The target is a DUF4878 domain-containing protein from Campylobacterota.

Target sequence: MPTREPQDIVAAYYQALYAGDLAEVKKLMKRESYFMTLESFGLRLALKDPLFRSQLKEIENPETLKEVETKLSGELASRRKNPQIEITSADLNGPGRQTVHFKEDGREKVLYFSKEDEGWKINYYAGRKVSATE

Starting nanobody sequence: EVQLVESGGGLVQPGGSLRLSCAASGFTFNLYIMSWVRQAPGKGLEWVSYINPIIDEINYADSVKGRFTISRDNSKNTLYLQMNSLRAEDTASYYCARLRFYLSGQDVWGQGTLVTVSS

The two are predicted to dock like this:
């Protein structure tokens, strides 16, 4: 099964995200990271809409997830963004872990990846430092 | 154990400035949406600002835009709120909060730090 490399997934993620293609975004990410992404884009609405906030708390329910996805898909597409992605490095940082440093419209960013059975996926927790307390 | 400890409050004259700090421990600081919330005496909670590391978004309540600046230093696990051009209506206890609607039924809050703006 052919798999995309992490650096190629970064571009695919941003393209899918701002197309409102959350089905593709979901495929590129670990499940928990996907839910964190939905929460992040939904934060403004959740702060002023108690019903939507409650839906985010129940996002593991498939029916609730569909409702959240529908609302956010349209909102994301309405932003009409097409950011320029420039990969600056892709580093192996452990067995089945990679870190991709890149620029989004010139802004420095990083995404973390873990290798799954289906290939590499965005995993915000894959950047957890082994010796994080200093 | 997840902990948030605020500091930097005090008495200041109108037009003055203060910088609040929030020391975080017990969780992966750079993955969480962090926020400031305040409560004026005898009033309900009012959201002030948040900083969202997942999508790199910062936002402010209209009442503080242009006067307050939220920031974070991930190397020190510390959240900041720079408050300029303070007004009497900014008098409140200021709380640092970790926002998470998914995974948890509760946000995590600090004990607060009191800011008094008075002549």
């Amino acid at each position: 099964m052919p798999t995309r490399e992490p650096q190629d997934i970064v571009a695919a993620y941003y393209q899918a995200l701002y197309a409102g293609d959350l089905a593709e975004v979901k495929k590129l990410m670990k499940r928990e990271s996907y839910f964190m992404t939905l929460e992040s884009f939904g934060l403004r609405l959740a702060l002023k809409d108690p019903l939507f906030r409650s839906q985010l708390k129940e996002i593991e329910n498939p029916e609730t997830l569909k409702e959240v996805e529908t609302k956010l898909s349209g909102e994301l597409a309405s932003r009409r963004k097409n950011p320029q992605i420039e990969i600056t490095s892709a580093d192996l940082n452990g067995p089945g872990r990679q870190t991709v440093h890149f620029k989004e419209d010139g802004r420095e960013k990083v995404l973390y990846f873990s290798k799954e059975d289906e290939g590499w996926k965005i995993n915000y927790y894959a950047g957890r430092k082994v010796s994080a307390t200093e | 154990e997840v902990q948030l400890v605020e500091s930097g409050g005090g008495l200041v004259q109108p037009g003055g400035s203060l910088r609040l700090s929030c020391a975080a421990s017990g969780f992966t600081f750079n993955l969480y949406i962090m926020s400031w919330v305040r409560q004026a005496p005898g009033k309900g909670l009012e959201w002030v600002s948040y900083i969202n590391p997942i999508i790199d978004e910062i936002n402010y309540a209209d009442s503080v835009k242009g006067r307050f600046t939220i920031s974070r230093d991930n190397s020190k696990n510390t959240l900041y709120l720079q408050m300029n051009s303070l007004r009497a209506e900014d008098t409140a206890s200021y709380y640092c909060a970790r926002l998470r609607f998914y995974l948890s039924g509760q946000d995590v809050w600090g004990q607060g730090t009191l800011v008094t703006v008075s002549s």

Every structure here is a computational prediction, and every outcome is computed from the modelled interface rather than measured.

Our first trial is L31R, in the binder's CDR1, where leucine rests against target Y124 and Y125. The mutation is predicted to diminish binding sharply, and no reliable pose emerges. A charged side chain probably suits this aromatic patch poorly. The starting design remains our template, the best design so far, which changes only when a mutation improves on it.

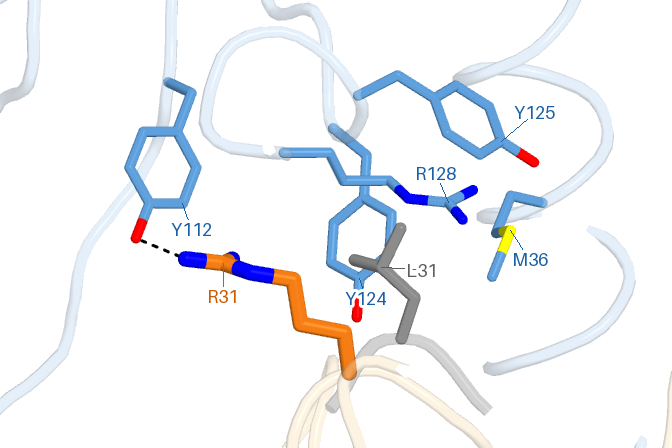
L31R near target M36, Y112, Y124, Y125 and R128, with the old side chain gray, the new one orange and target residues blue. The close-ups each come from a single predicted structure, whose polar contacts are dashed; some don't hold up in repeat predictions, and the text doesn't count them.

In CDR2, Y50H replaces a tyrosine that lies against target L43 and L47. It comes out behind in the prediction. Histidine keeps L43 but loses L47, suggesting that a smaller, more polar ring covers these leucines less well.

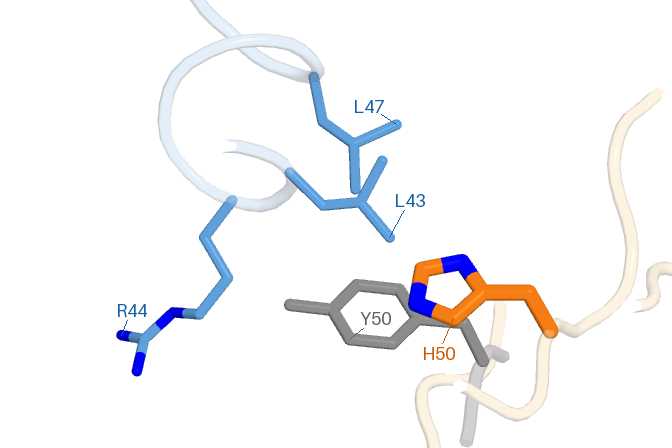
Y50H beside target L43, R44 and L47.

Also in CDR2, I55V trims an isoleucine that touches target S40 and F41. The result is a large predicted loss. Valine reaches F41 but no longer S40, so a single methyl group seems to matter to the fit.

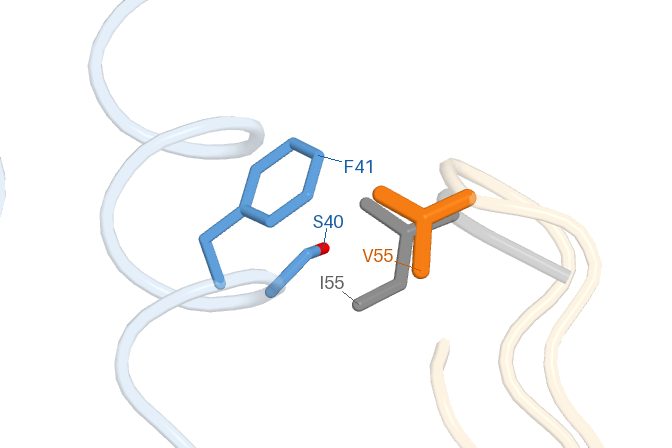
I55V with target S40 and F41.

Moving to CDR3, we try L103M, where leucine only grazes target E32. This is predicted to diminish binding. Methionine actually makes fuller contact with E32, so the contacts do not explain the loss.

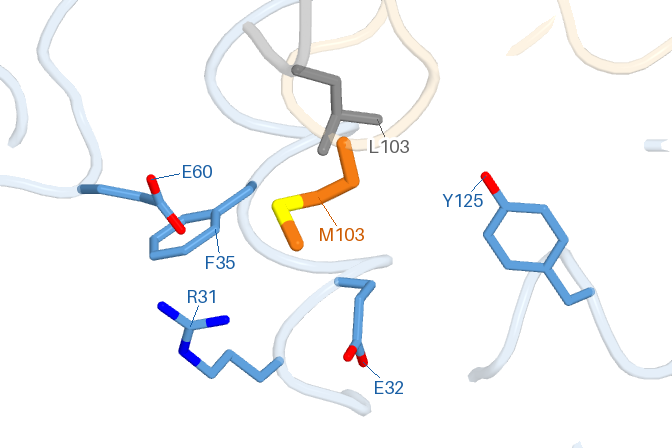
L103M among target R31, E32, F35, E60 and Y125.

L103R replaces that same leucine at the edge of target E32. It comes out ahead in the prediction and joins the template. Arginine forms a salt bridge with E32, while packing against target E39 shifts from binder F101 to I33. Given the methionine result, complementing the glutamate's charge appears more useful than simply touching it.

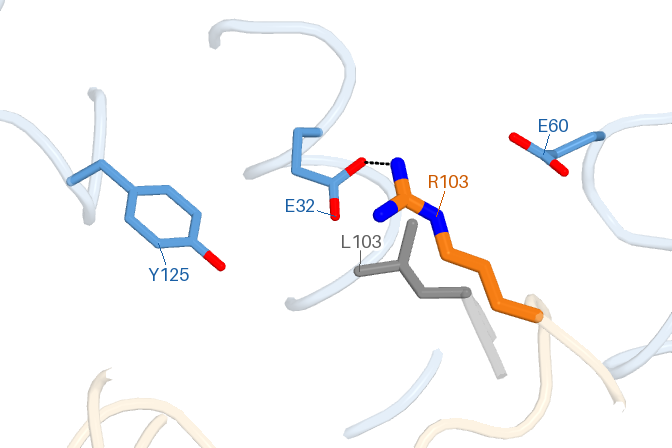
L103R with target E32, E60 and Y125.

D107T changes a CDR3 aspartate that has no consistent contact with the target. We get a predicted gain, and carry it forward. Threonine has no stable partner either, but binder R100 and F101 now pack against target E39. The effect may be indirect, through loop shape or less negative charge near an acidic surface.

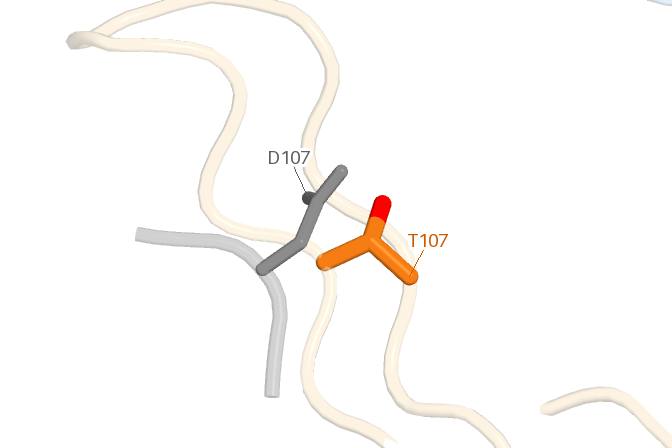
D107T, with no target residue close enough to draw.

Back in CDR2, I54E alters an isoleucine nestled against target S40 and Y124. The prediction puts it far behind the template. No dependable pose is found, plausibly because glutamate would have to shed water to occupy a site suited to a nonpolar group.

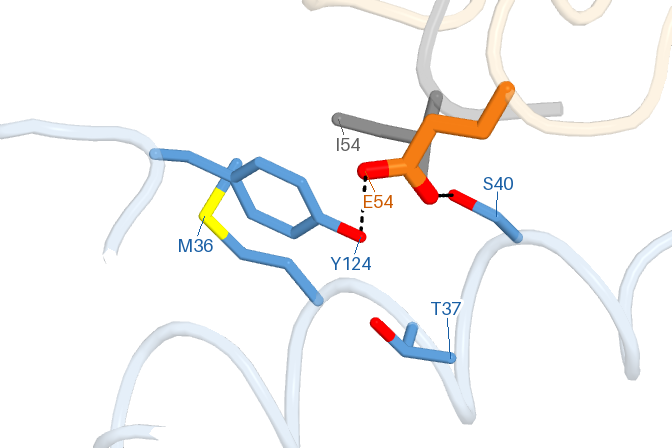
I54E near target M36, T37, S40 and Y124.

L31I swaps the CDR1 leucine on target Y124 and Y125 for its isomer. Predicted binding is essentially unchanged, so leucine stays. Isoleucine touches both tyrosines, suggesting that either branching pattern serves when size and hydrophobicity are preserved.

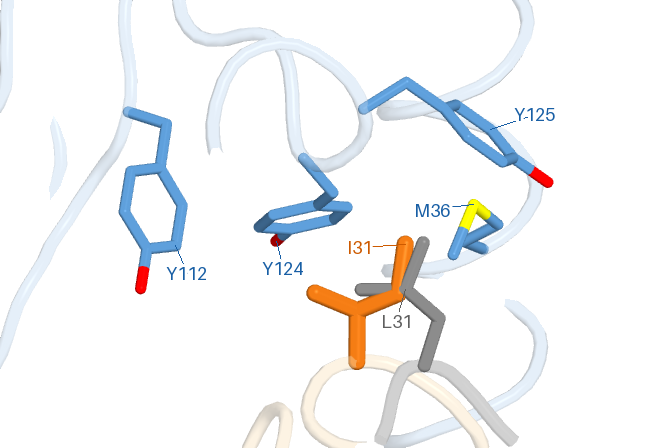
L31I beside target M36, Y112, Y124 and Y125.

Nearby in CDR1, I33K replaces an isoleucine that contacts target E39 and L43. A large predicted loss follows, with no trustworthy pose. Although lysine could in principle pair with E39, its length and charge probably fit badly beside L43.

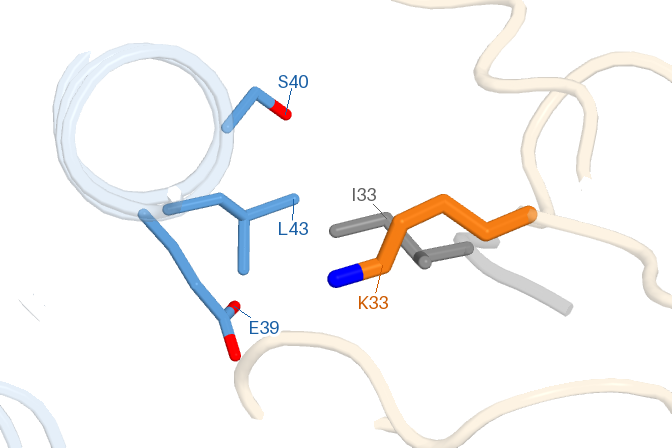
I33K with target E39, S40 and L43.

With L31T we return to the leucine on target Y124 and Y125. This one is predicted to diminish binding greatly. Threonine leaves both tyrosines for target Y112, binder F101 picks up target K57, and binder D56 comes close to the like-charged target E104. A small polar residue apparently cannot hold the patch as leucine and isoleucine do.

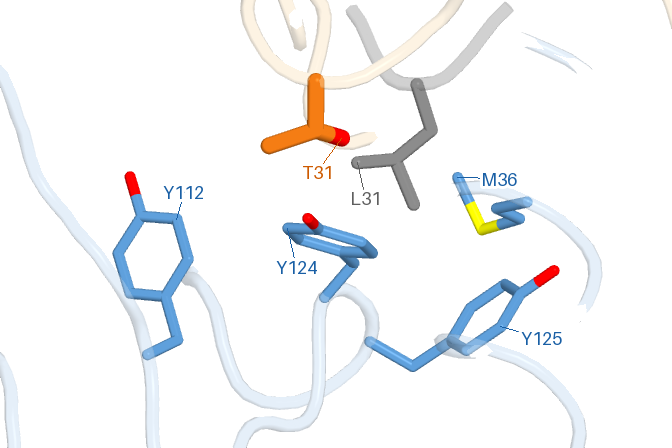
L31T beside target M36, Y112, Y124 and Y125.

N52Q lengthens a CDR2 asparagine that sits against target S40 and hydrogen-bonds to its backbone and side chain. In the prediction, it comes out behind. Glutamine keeps those bonds and adds target L43, while binder L31 and Y102 gain target M36. The contacts offer no clear explanation, though the longer side chain may be strained.

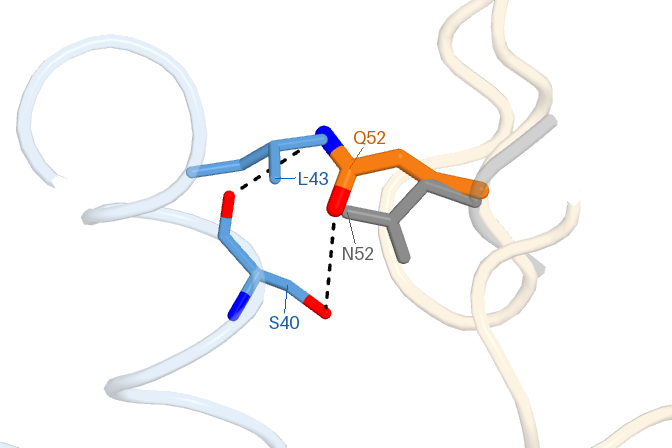
N52Q with target S40 and L43.

In CDR3, R100L replaces an arginine that both packs against target E39 and forms a salt bridge with it. The predicted loss is large. Leucine hardly reaches E39, and other contacts disappear, including a salt bridge from binder E57 to target R44. The arginine's charge pairing likely helps seat the wider interface.

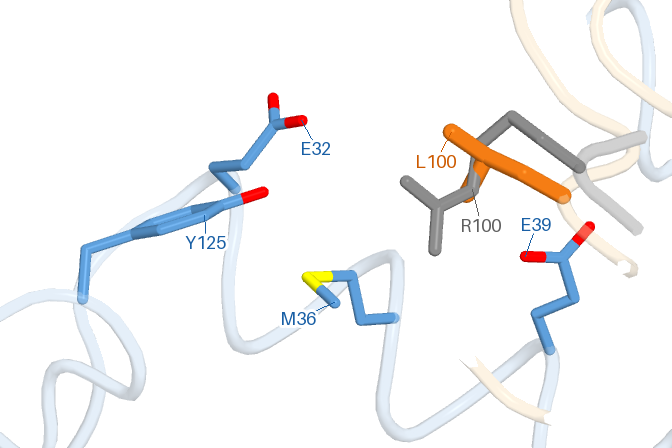
R100L among target E32, M36, E39 and Y125.

Q106K changes a CDR3 glutamine with no lasting target contact. It comes out level in the prediction and is not kept. Lysine finds no partner either, so adding positive charge to this loop does not seem sufficient by itself.

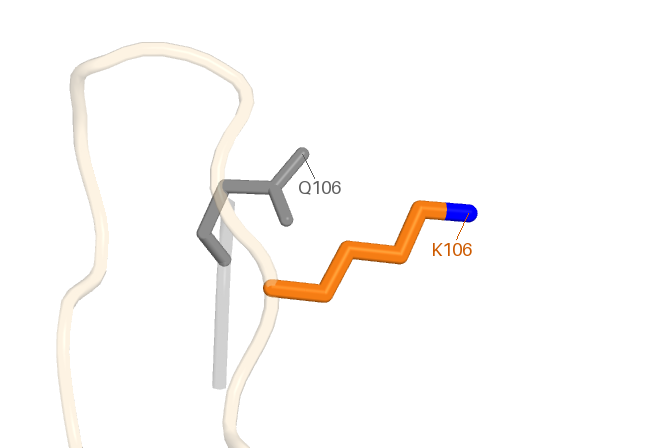
Q106K, with no target residue within drawing range.

Y50F removes the hydroxyl from the CDR2 tyrosine on target L43 and L47. Predicted binding holds about steady, and the template keeps tyrosine. Phenylalanine retains both leucines, while new hydrogen bonds from binder G26 and T28 to target T133 and E134 bring no evident benefit. Taken with histidine, this suggests that the hydrophobic ring is what counts.

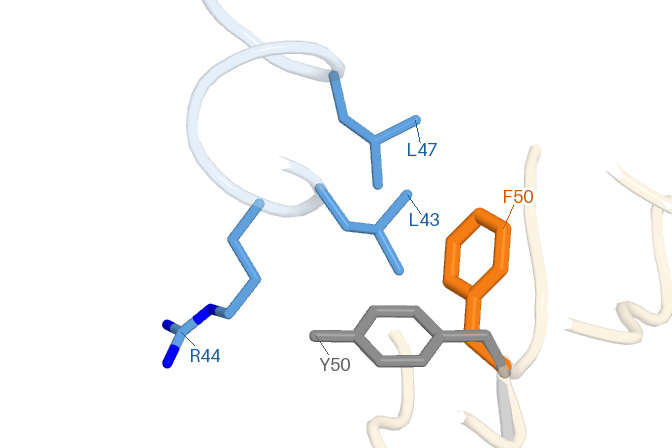
Y50F beside target L43, R44 and L47.

F101Q replaces a CDR3 phenylalanine that touches target E39, L43, A46, R53 and L56, and whose backbone hydrogen-bonds to E39. It falls far behind in the prediction. Glutamine merely brushes target M36 and E39, and binder Y102 trades its hydrogen bond with target E32 for bonds to E39 and E60. The ring probably anchors the loop among the target's helices.

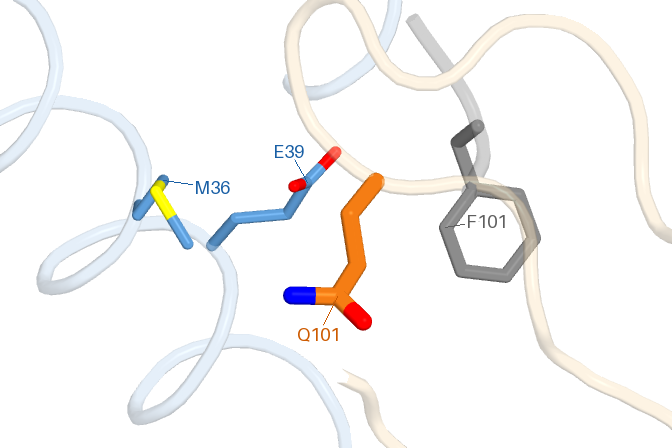
F101Q with target M36 and E39, the old binder overlaid on the new pose.

F101T puts threonine in place of that same ring, between target L43, A46, L56 and their neighbors. It is predicted to diminish binding severely. Threonine scarcely meets target E39, and binder R100 loses its salt bridge there. Neither polar replacement appears able to fill the phenylalanine's space.

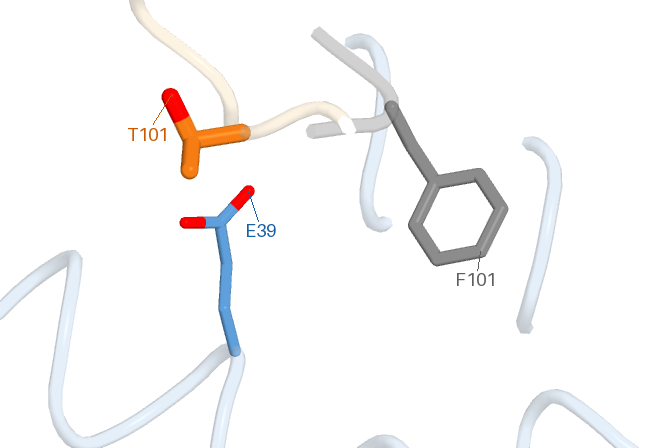
F101T with target E39, the old binder overlaid on the new pose.

In CDR1, N30G removes a side chain that makes no regular contact with the target. The mutation is predicted to boost binding and enters the template. Glycine has no steady contact itself, but binder L31 and Y102 gain target M36, and F101 gains target L47, while binder T28 leaves target R128. Glycine's backbone freedom may let the binder settle more closely.

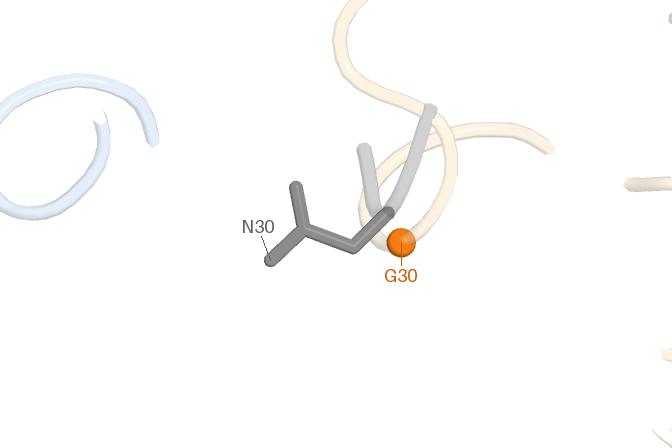
N30G, with no target residue near enough to show.

Y102L replaces a CDR3 tyrosine that hydrogen-bonds to target E32 and lies against E32, F35, M36, E39, L56 and I59. We see a large predicted loss. Of these, leucine keeps only F35, E39 and I59, and a new salt bridge from binder R100 to target E32 does not compensate. The broad ring and its hydroxyl may both contribute, but this trial cannot separate them.

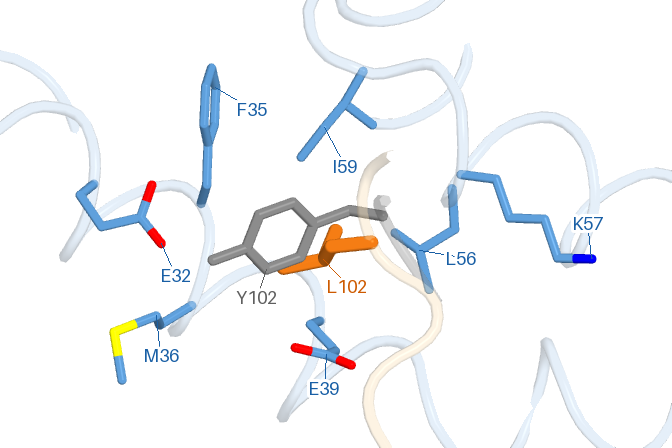
Y102L among target E32, F35, M36, E39, L56, K57 and I59.

The best design overall carries N30G, L103R and D107T, and comes out far ahead of the starting nanobody in the prediction, with a confidently modelled interface.

Final sequence: EVQLVESGGGLVQPGGSLRLSCAASGFTFGLYIMSWVRQAPGKGLEWVSYINPIIDEINYADSVKGRFTISRDNSKNTLYLQMNSLRAEDTASYYCARLRFYRSGQTVWGQGTLVTVSS

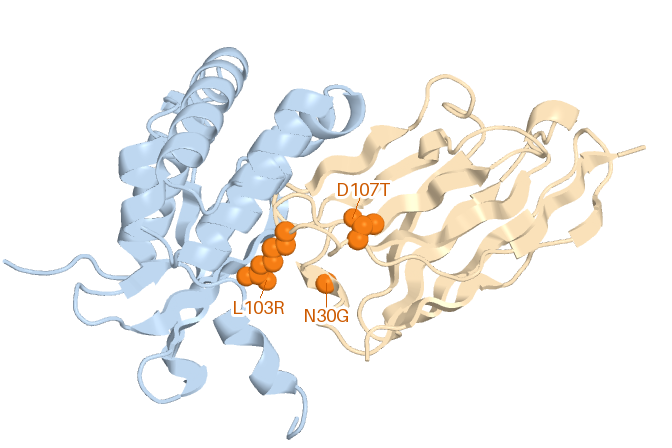
The final complex, with the target pale blue, the binder pale orange, and N30G, L103R and D107T as orange spheres.

So what does this target want from a binder? In CDR3, the predictions favor aromatic residues flanked by arginines. Binder F101 and Y102 cover a largely helical surface, R100 pairs with target E39, and R103 pairs with target E32 and E60.

In the other loops, they favor closely fitting hydrophobic side chains: leucine or isoleucine at binder position 31 against target Y124 and Y125, isoleucines at 33, 54 and 55, and tyrosine or phenylalanine at 50 over target L43 and L47. Asparagine is preferred to glutamine at 52 for hydrogen bonding to target S40. Binder W47 touches target L47, and binder D56 and E57 pair with target K109 and R44, although no trial tests these positions. Away from direct contact, glycine at 30 and threonine at 107 are favored, probably for indirect reasons.

The predictions argue against introducing charge at binder positions 31, 33 and 54, shrinking the side chains at 31 and 55, or giving up R100 or the rings at 101 and 102. Added positive charge seems to help where it reaches an acidic partner without displacing a hydrophobic contact.